The target is the Vibrio cholerae UPF0149 protein VCM66_2399: MSKNRLPAYPALANELRSASLGINPAELQGLLTGMLSGGLSLNDKSWQALVFDYTNDGMGWPIGALASAEQILLAMSAQLVDTDFELSLLLPEGEGEEALFELADAVAEWINHFISGLGLSGANLKHASVEAKEALEDLEEMSKLGIDEEDDLAEQAELLEQVIEHIKACVLVLHAEFGVKPEQDTKPTVH

The starting design is a 65-residue minibinder: EPSRKFSEILFDIATRLADRFADEDPRVRRIREALAGATPGDLALVRDADRPLTEYALRRLAASR

Folding the sequences together gives this model.
């Protein structure tokens, strides 16, 4: 039960910082989700070496932090194949002006780490569908956005919510294109 | 500083989705008509257009699996 739930953002942020790992929860989830969407299999622990190289100069993680990363990986693996397509992103919480800027920055870094993870898993765009190519292009454009202090902040906050929903859609398109397919019922008859 | 705004990206995405799917669904066609008379600066329209188009695209993805 609890293994399919994401860690709480503040507790994970404190754990990662205390371990001096140089990655926050949004960046970590983005990276792991990108690897899953690019074809990472859960059959072995090869993802750990990729995470160590990306974050800690190849050195391993403390056991608690590694367990939290695995918890994220398992939760996202389940969410990516769920038929209702409900993804939950680990993003900073809070209200107000400073929280909005922090959220926008975290969203951009989530995308940047997702794209890195997609590439680390070897996703090959040469023969990708139009939809998968568009999804990646949308992600690249959305990763460049930021809050403009000179525009209405409340309107930007509402639009950022829509950006987050579109990110989820892009992730699902890319996972459908490159990810490991869920196990399906066996064929009902011999053809 | 030169940055693209959220509304500009979402407007482009919504327009692309609406153009692609308008012949399939009359609700999408109505959204395309509304977008044709608007600009990215109409933030409420952009927000209200993008959500149903994204949901429509996701439903099509689910049906193809």
């Amino acid at each position: 039960m609890s293994k399919n739930r994401l860690p709480a953002y503040p507790a994970l942020a404190n754990e990662l910082r205390s371990a001096s790992l140089g990655i926050n929860p949004a960046e970590l989830q983005g990276l792991l989700t990108g690897m899953l969407s690019g074809g990472l299999s859960l059959n072995d622990k090869s993802w750990q070496a990729l995470v160590f190289d990306y974050t800690n100069d190849g050195m391993g993680w403390p056991i608690g932090a590694l367990a939290s990363a695995e918890q994220i990986l398992l939760a996202m693996s389940a969410q990516l194949v769920d038929t209702d397509f409900e993804l939950s992103l680990l993003l900073p919480e809070g209200e107000g002006e400073e929280a909005l800027f922090e959220l926008a920055d975290a969203v951009a870094e989530w995308i940047n780490h997702f794209i890195s993870g997609l590439g680390l898993s070897g996703a090959n765009l040469k023969h990708a569908s139009v939809e998968a190519k568009e999804a990646l292009e949308d992600l690249e454009e959305m990763s460049k956005l930021g809050i403009d202090e000179e525009d209405d902040l409340a309107e930007q906050a509402e639009l950022l919510e829509q950006v987050i929903e579109h990110i989820k859609a892009c992730v699902l398109v890319l996972h459908a294109e490159f990810g490991v397919k869920p196990e399906q019922d066996t064929k009902p008859t011999v053809h | 500083e030169p940055s693209r705004k959220f509304s500009e990206i979402l407007f482009d995405i919504a327009t692309r989705l609406a153009d692609r799917f308008a012949d399939e669904d009359p609700r999408v066609r109505r959204i395309r008509e509304a977008l044709a008379g608007a600009t990215p600066g109409d933030l409420a329209l952009v927000r209200d257009a993008d959500r149903p188009l994204t949901e429509y695209a996701l439903r099509r993805l689910a049906a193809s699996r």

The site is largely helical and rich in acidic side chains. The binder's first helix lies against a hydrophobic patch formed by the target's L145, I147, L159, L160 and V163, with E134, D138 and E141 alongside. Its third helix runs from the target's E155 and E158, past Q162, to a nonpolar surface around F85. Below, residues numbered up to 65 are the binder's, and all higher numbers are the target's. The structures and binding effects are computed predictions, so experiments might show something different.

If I introduce R47T and R65F into the starting design, does binding go down? Yes, it is predicted to drop sharply. R47, in the third helix, forms a salt bridge with the target's E158, whereas the short, neutral threonine reaches only Q162. At the binder's tail, R65 lies against F85, while phenylalanine sits against A176 instead. The lost charge pair is a plausible cause, but this trial cannot separate the swaps. Neither is kept.

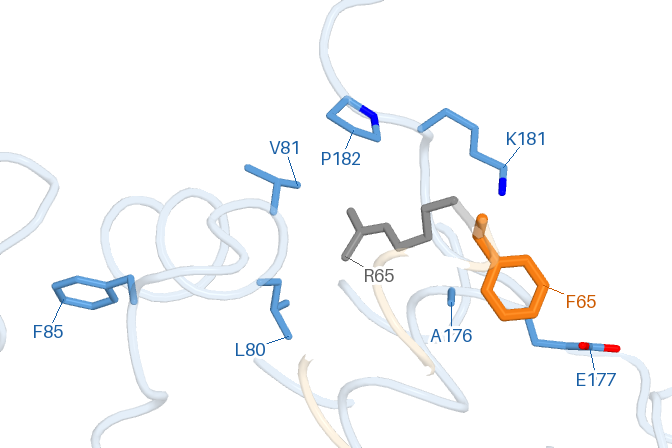
R65F near target residues F85 and A176, with the old side chain in gray, the new one in orange and the target's residues in blue. Only one of the repeated predictions is pictured each time, with dashes for its possible hydrogen bonds; only those that persist from model to model count as bonds in the text.

Is R47Y alone positive, negative or null for affinity? Strongly negative, the prediction says. Tyrosine still rests against the target's Q162 but gives up both the packing and the salt bridge with E158. This suggests that bulk cannot replace a positive charge beside that glutamate. The starting design remains the running best.

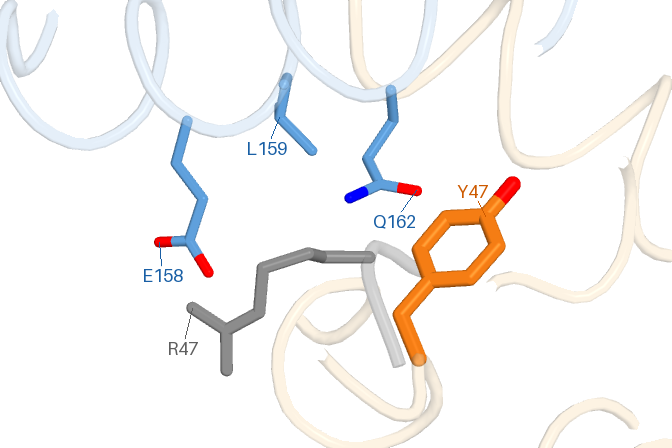
R47Y beside target residues E158, L159 and Q162.

Is the combination of I13Y, R47H and L61F deleterious to binding? Yes, it is predicted to be. In the first helix, Y13 keeps isoleucine's contact with the target's H166 but loses D138. H47 no longer pairs with E158. In the third helix, F61 meets E131 and A176 instead of leucine's nonpolar partners F85, L172 and V173. The whole binder shifts, perhaps to accommodate the rings, and no single swap can be blamed. All are set aside.

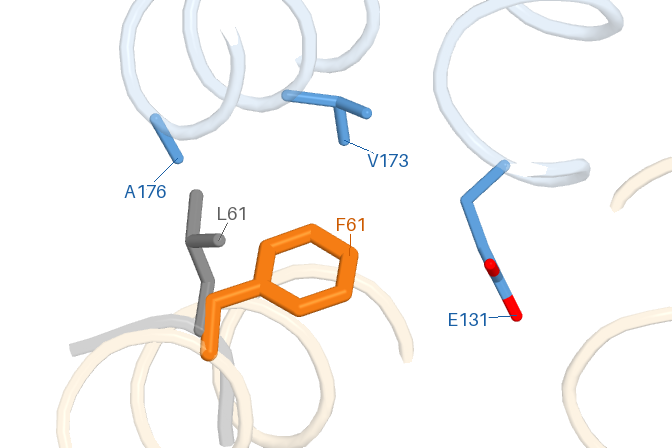
L61F near target residues E131, V173 and A176, with the old binder overlaid on the new pose.

If the running best acquires F6L, which way does binding move? Upward, according to the prediction. Leucine at this first-helix position touches the same target residues as phenylalanine: L145, I147, Q156, L159 and L160. Nearby, the backbone of the binder's R4 gains hydrogen bonds to the backbone of K144 and G146, and I13 reaches M142. The smaller side chain probably lets the binder settle against the target's loop while still covering the patch. This variant becomes the running best.

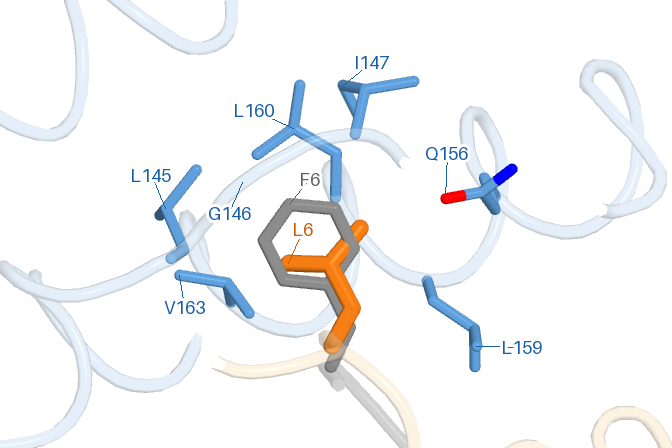
F6L among target residues L145, I147, Q156, L159 and L160.

Is a variant with S3R and L43P going to bind worse? Yes, it is expected to. In the binder's opening loop, S3 only grazes the target, while arginine forms a salt bridge with D105 and lies along L145 and G146. P43 touches E155, as leucine does. These contacts do not explain the decline, though proline, which lacks a backbone amide hydrogen, may disturb the third helix. The pair is dropped.

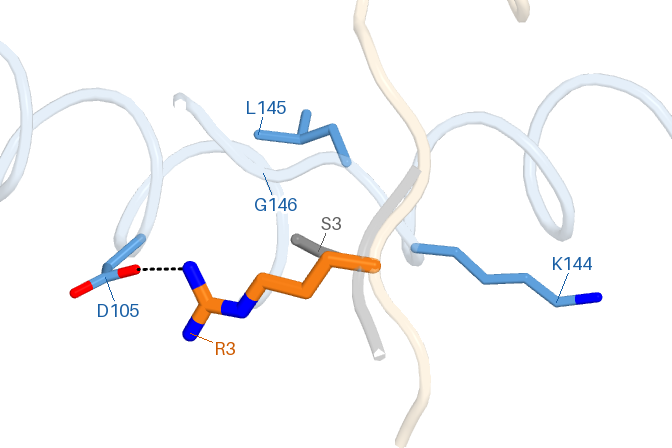
S3R with target residues D105, K144, L145 and G146.

So if I introduce E1P, S3R and K5S, does binding go down? No, predicted binding holds about steady. Position 1 has no lasting target contact either way. R3 again pairs with D105, and it also hydrogen-bonds to the backbone of L145, but S5 gives up lysine's salt bridges with D148 and D151. The gains and losses in this loop may cancel. The running best is unchanged.

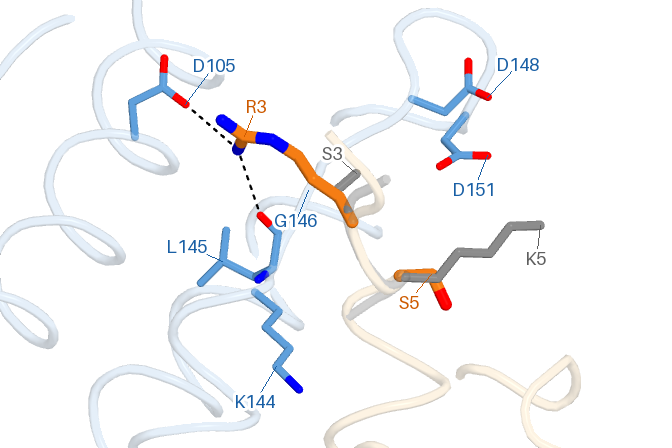
S3R and K5S near target residues D105, L145, G146, D148 and D151.

How do T54K, L58D and L61P together rate for affinity? Negative, by prediction. In the third helix, K54 trades threonine's hydrogen bond with H166 for one to the backbone of Q162, while resting against H166. L58 had covered A169, and L61 had covered F85 and L172, but neither replacement stays in contact with the target. Aspartate is a poor match for a nonpolar surface and proline tends to break helices, so either could contribute. None is carried forward.

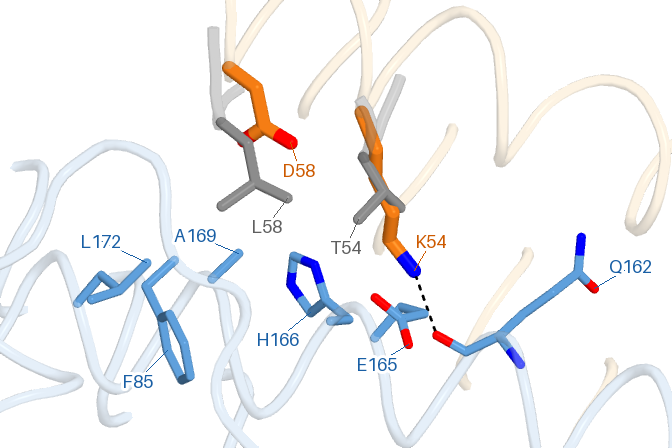
T54K and L58D with target residues F85, Q162, H166 and A169.

Are E1S, K5G and L43T jointly deleterious to binding? No, they are predicted to be slightly advantageous. Position 1 remains free of the target, and G5 loses the salt bridges to D148 and D151. T43 keeps leucine's contact with E155, adds a hydrogen bond to it and also touches L159. Threonine's hydroxyl and methyl groups may suit this border between polar and nonpolar surface, although its effect is not isolated. All three swaps join the running best.

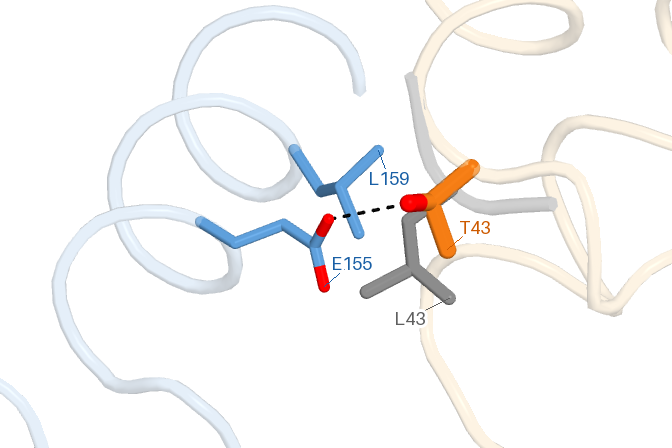
L43T beside target residues E155 and L159.

Suppose the running best acquires R51T: where does binding go? Downward, in the prediction. Threonine keeps this third-helix position's hydrogen bond to the target's Q162 but loses the packing of arginine's long side chain. Next door, the binder's D50 loses its hydrogen bonds to Q162 and H166. Arginine may help seat this stretch, and its charge may suit the acidic surroundings. R51 stays.

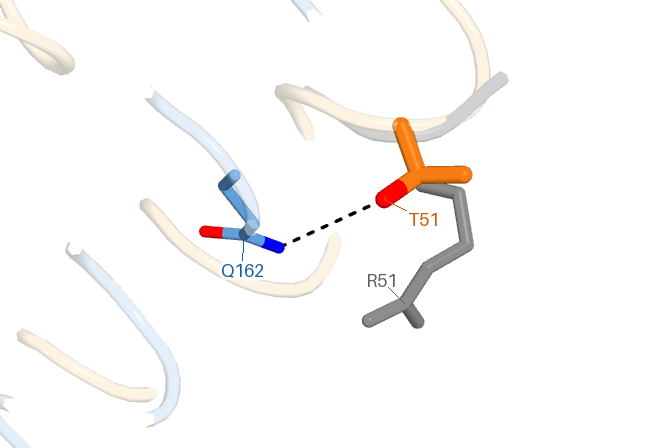
R51T beside target residue Q162.

Will a variant with S3R and D50M bind worse? No, it is predicted to bind better. R3 lies along L145 and G146 and hydrogen-bonds to the backbone of L145, where serine hardly made contact. In the third helix, M50 gives up aspartate's hydrogen bonds and packs against both Q162 and H166. Elsewhere, the binder's R60 gains a salt bridge with E131. Both swaps make the binder's charge more positive, which may suit an acidic target. Earlier variants with S3R bring no gain, which hints at methionine without isolating it. Both enter the running best.

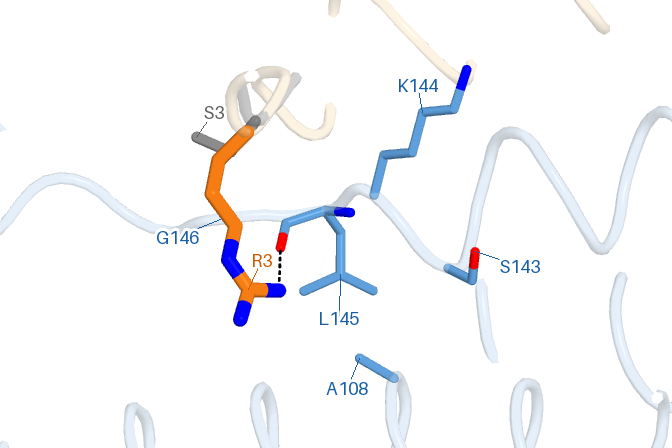
S3R near target residues S143, K144, L145 and G146.

If I add T15R, R60E and A63E, does binding drop? No, it is computed to stay about level. Position 15 in the first helix and position 63 in the third make no lasting target contact before or after. E60 loses arginine's salt bridge with E131, so that pairing appears dispensable, at least in this combination. The swaps are not kept.

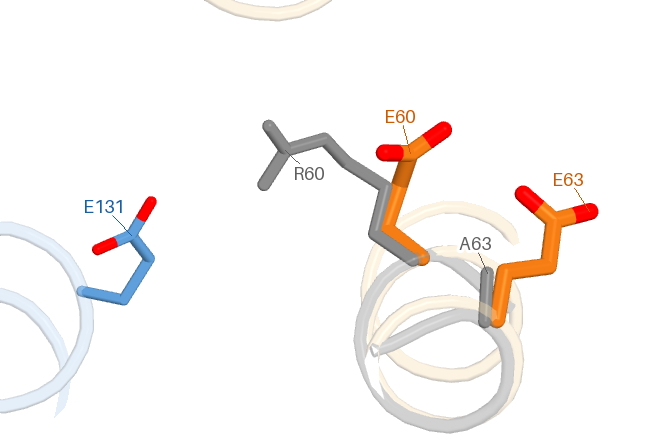
R60E and A63E with target residue E131.

Is L6W positive, negative or null for affinity? Negative, by a large predicted margin. Tryptophan retains leucine's partners, extends to A104 and V163, and hydrogen-bonds to Q156 and the backbone of G146. However, the binder's R3 and R4 lose their hydrogen bonds to the target's backbone from K144 to G146. The large ring probably props the two loops apart, at a cost its added contacts cannot repay. L6 stays.

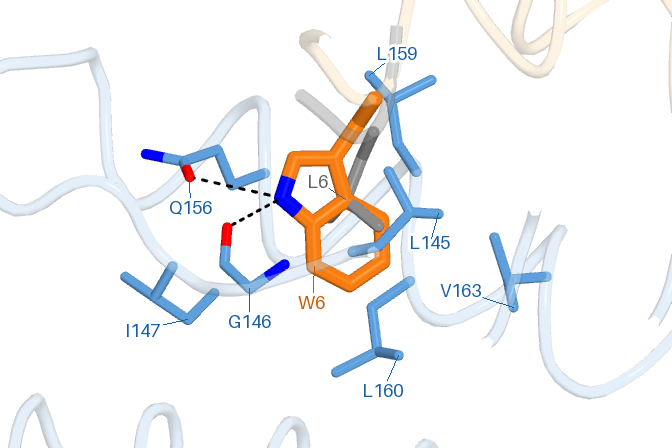
L6W among target residues L145, G146, I147, Q156, L159, L160 and V163.

Is the set of S1A, L6Y and R20N deleterious to binding? Yes, as modelled. A1 loses the contact that serine makes with K144 in the running best. Y6 gains G146 and V163 but leaves Q156, and R4 again loses its backbone hydrogen bonds. In the first helix, N20 merely brushes E134, where arginine formed salt bridges with E131 and E134. The result fits the idea that rings crowd position 6, though the other swaps may share the blame. The running best stands.

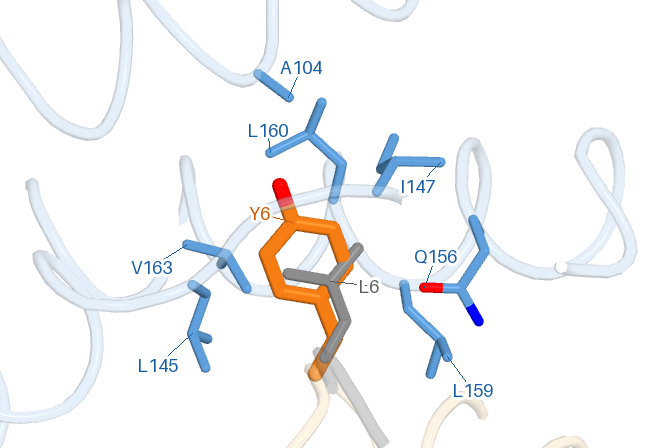
L6Y among target residues L145, I147, Q156, L159, L160 and V163.

Were the running best to acquire D12S, which way would binding move? Probably nowhere, as the prediction stays about flat. D12, in the first helix, has no stable partner on the target, and serine only skims E141. The binder's R16 exchanges its salt bridge to E134 for bridges to E137 and E141, while R4 loses its own to E141. The charge pairs seem to rearrange with little net effect, and the swap is not kept.

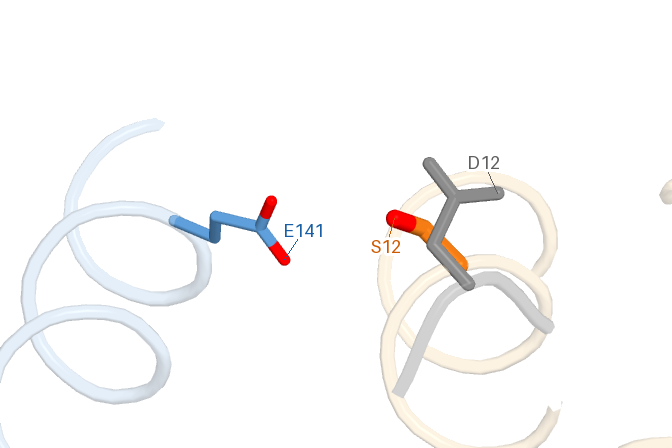
D12S near target residue E141.

The best design overall carries E1S, S3R, K5G, F6L, L43T and D50M, and is predicted to bind far better than the start: SPRRGLSEILFDIATRLADRFADEDPRVRRIREALAGATPGDTALVRDAMRPLTEYALRRLAASR

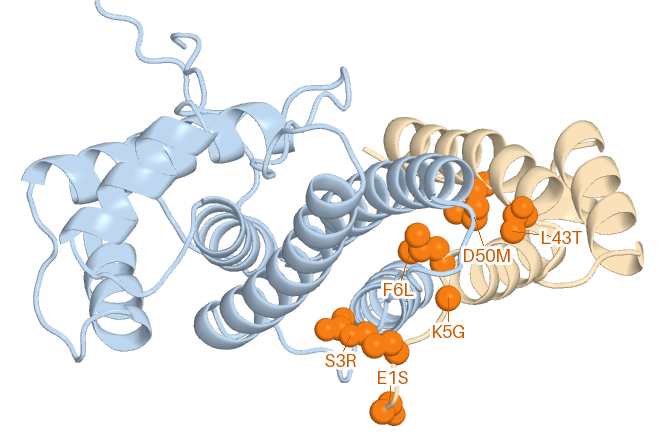
The final complex, with the target in pale blue, the binder in pale orange and side chains that differ from the start as orange spheres.

What, then, does this target want from a binder? The predictions favor leucine at binder position 6, covering the patch around the target's L145 and L159 while R4 pairs with the backbone of the adjoining loop. I9, L10 and I13 extend that nonpolar face, and R16 and R20 meet its acidic border. Along the third helix, the predictions favor arginine at 47 opposite E158 and at 51 against Q162. With less certainty, because the swaps come in groups, they favor threonine at 43, methionine at 50 and leucines at 58 and 61 near F85. Positions 12, 15, 60 and 63 appear tolerant. The changes to avoid are aromatic rings at 6, loss of either R47 or R51, and probably proline in the third helix or an acid at 58.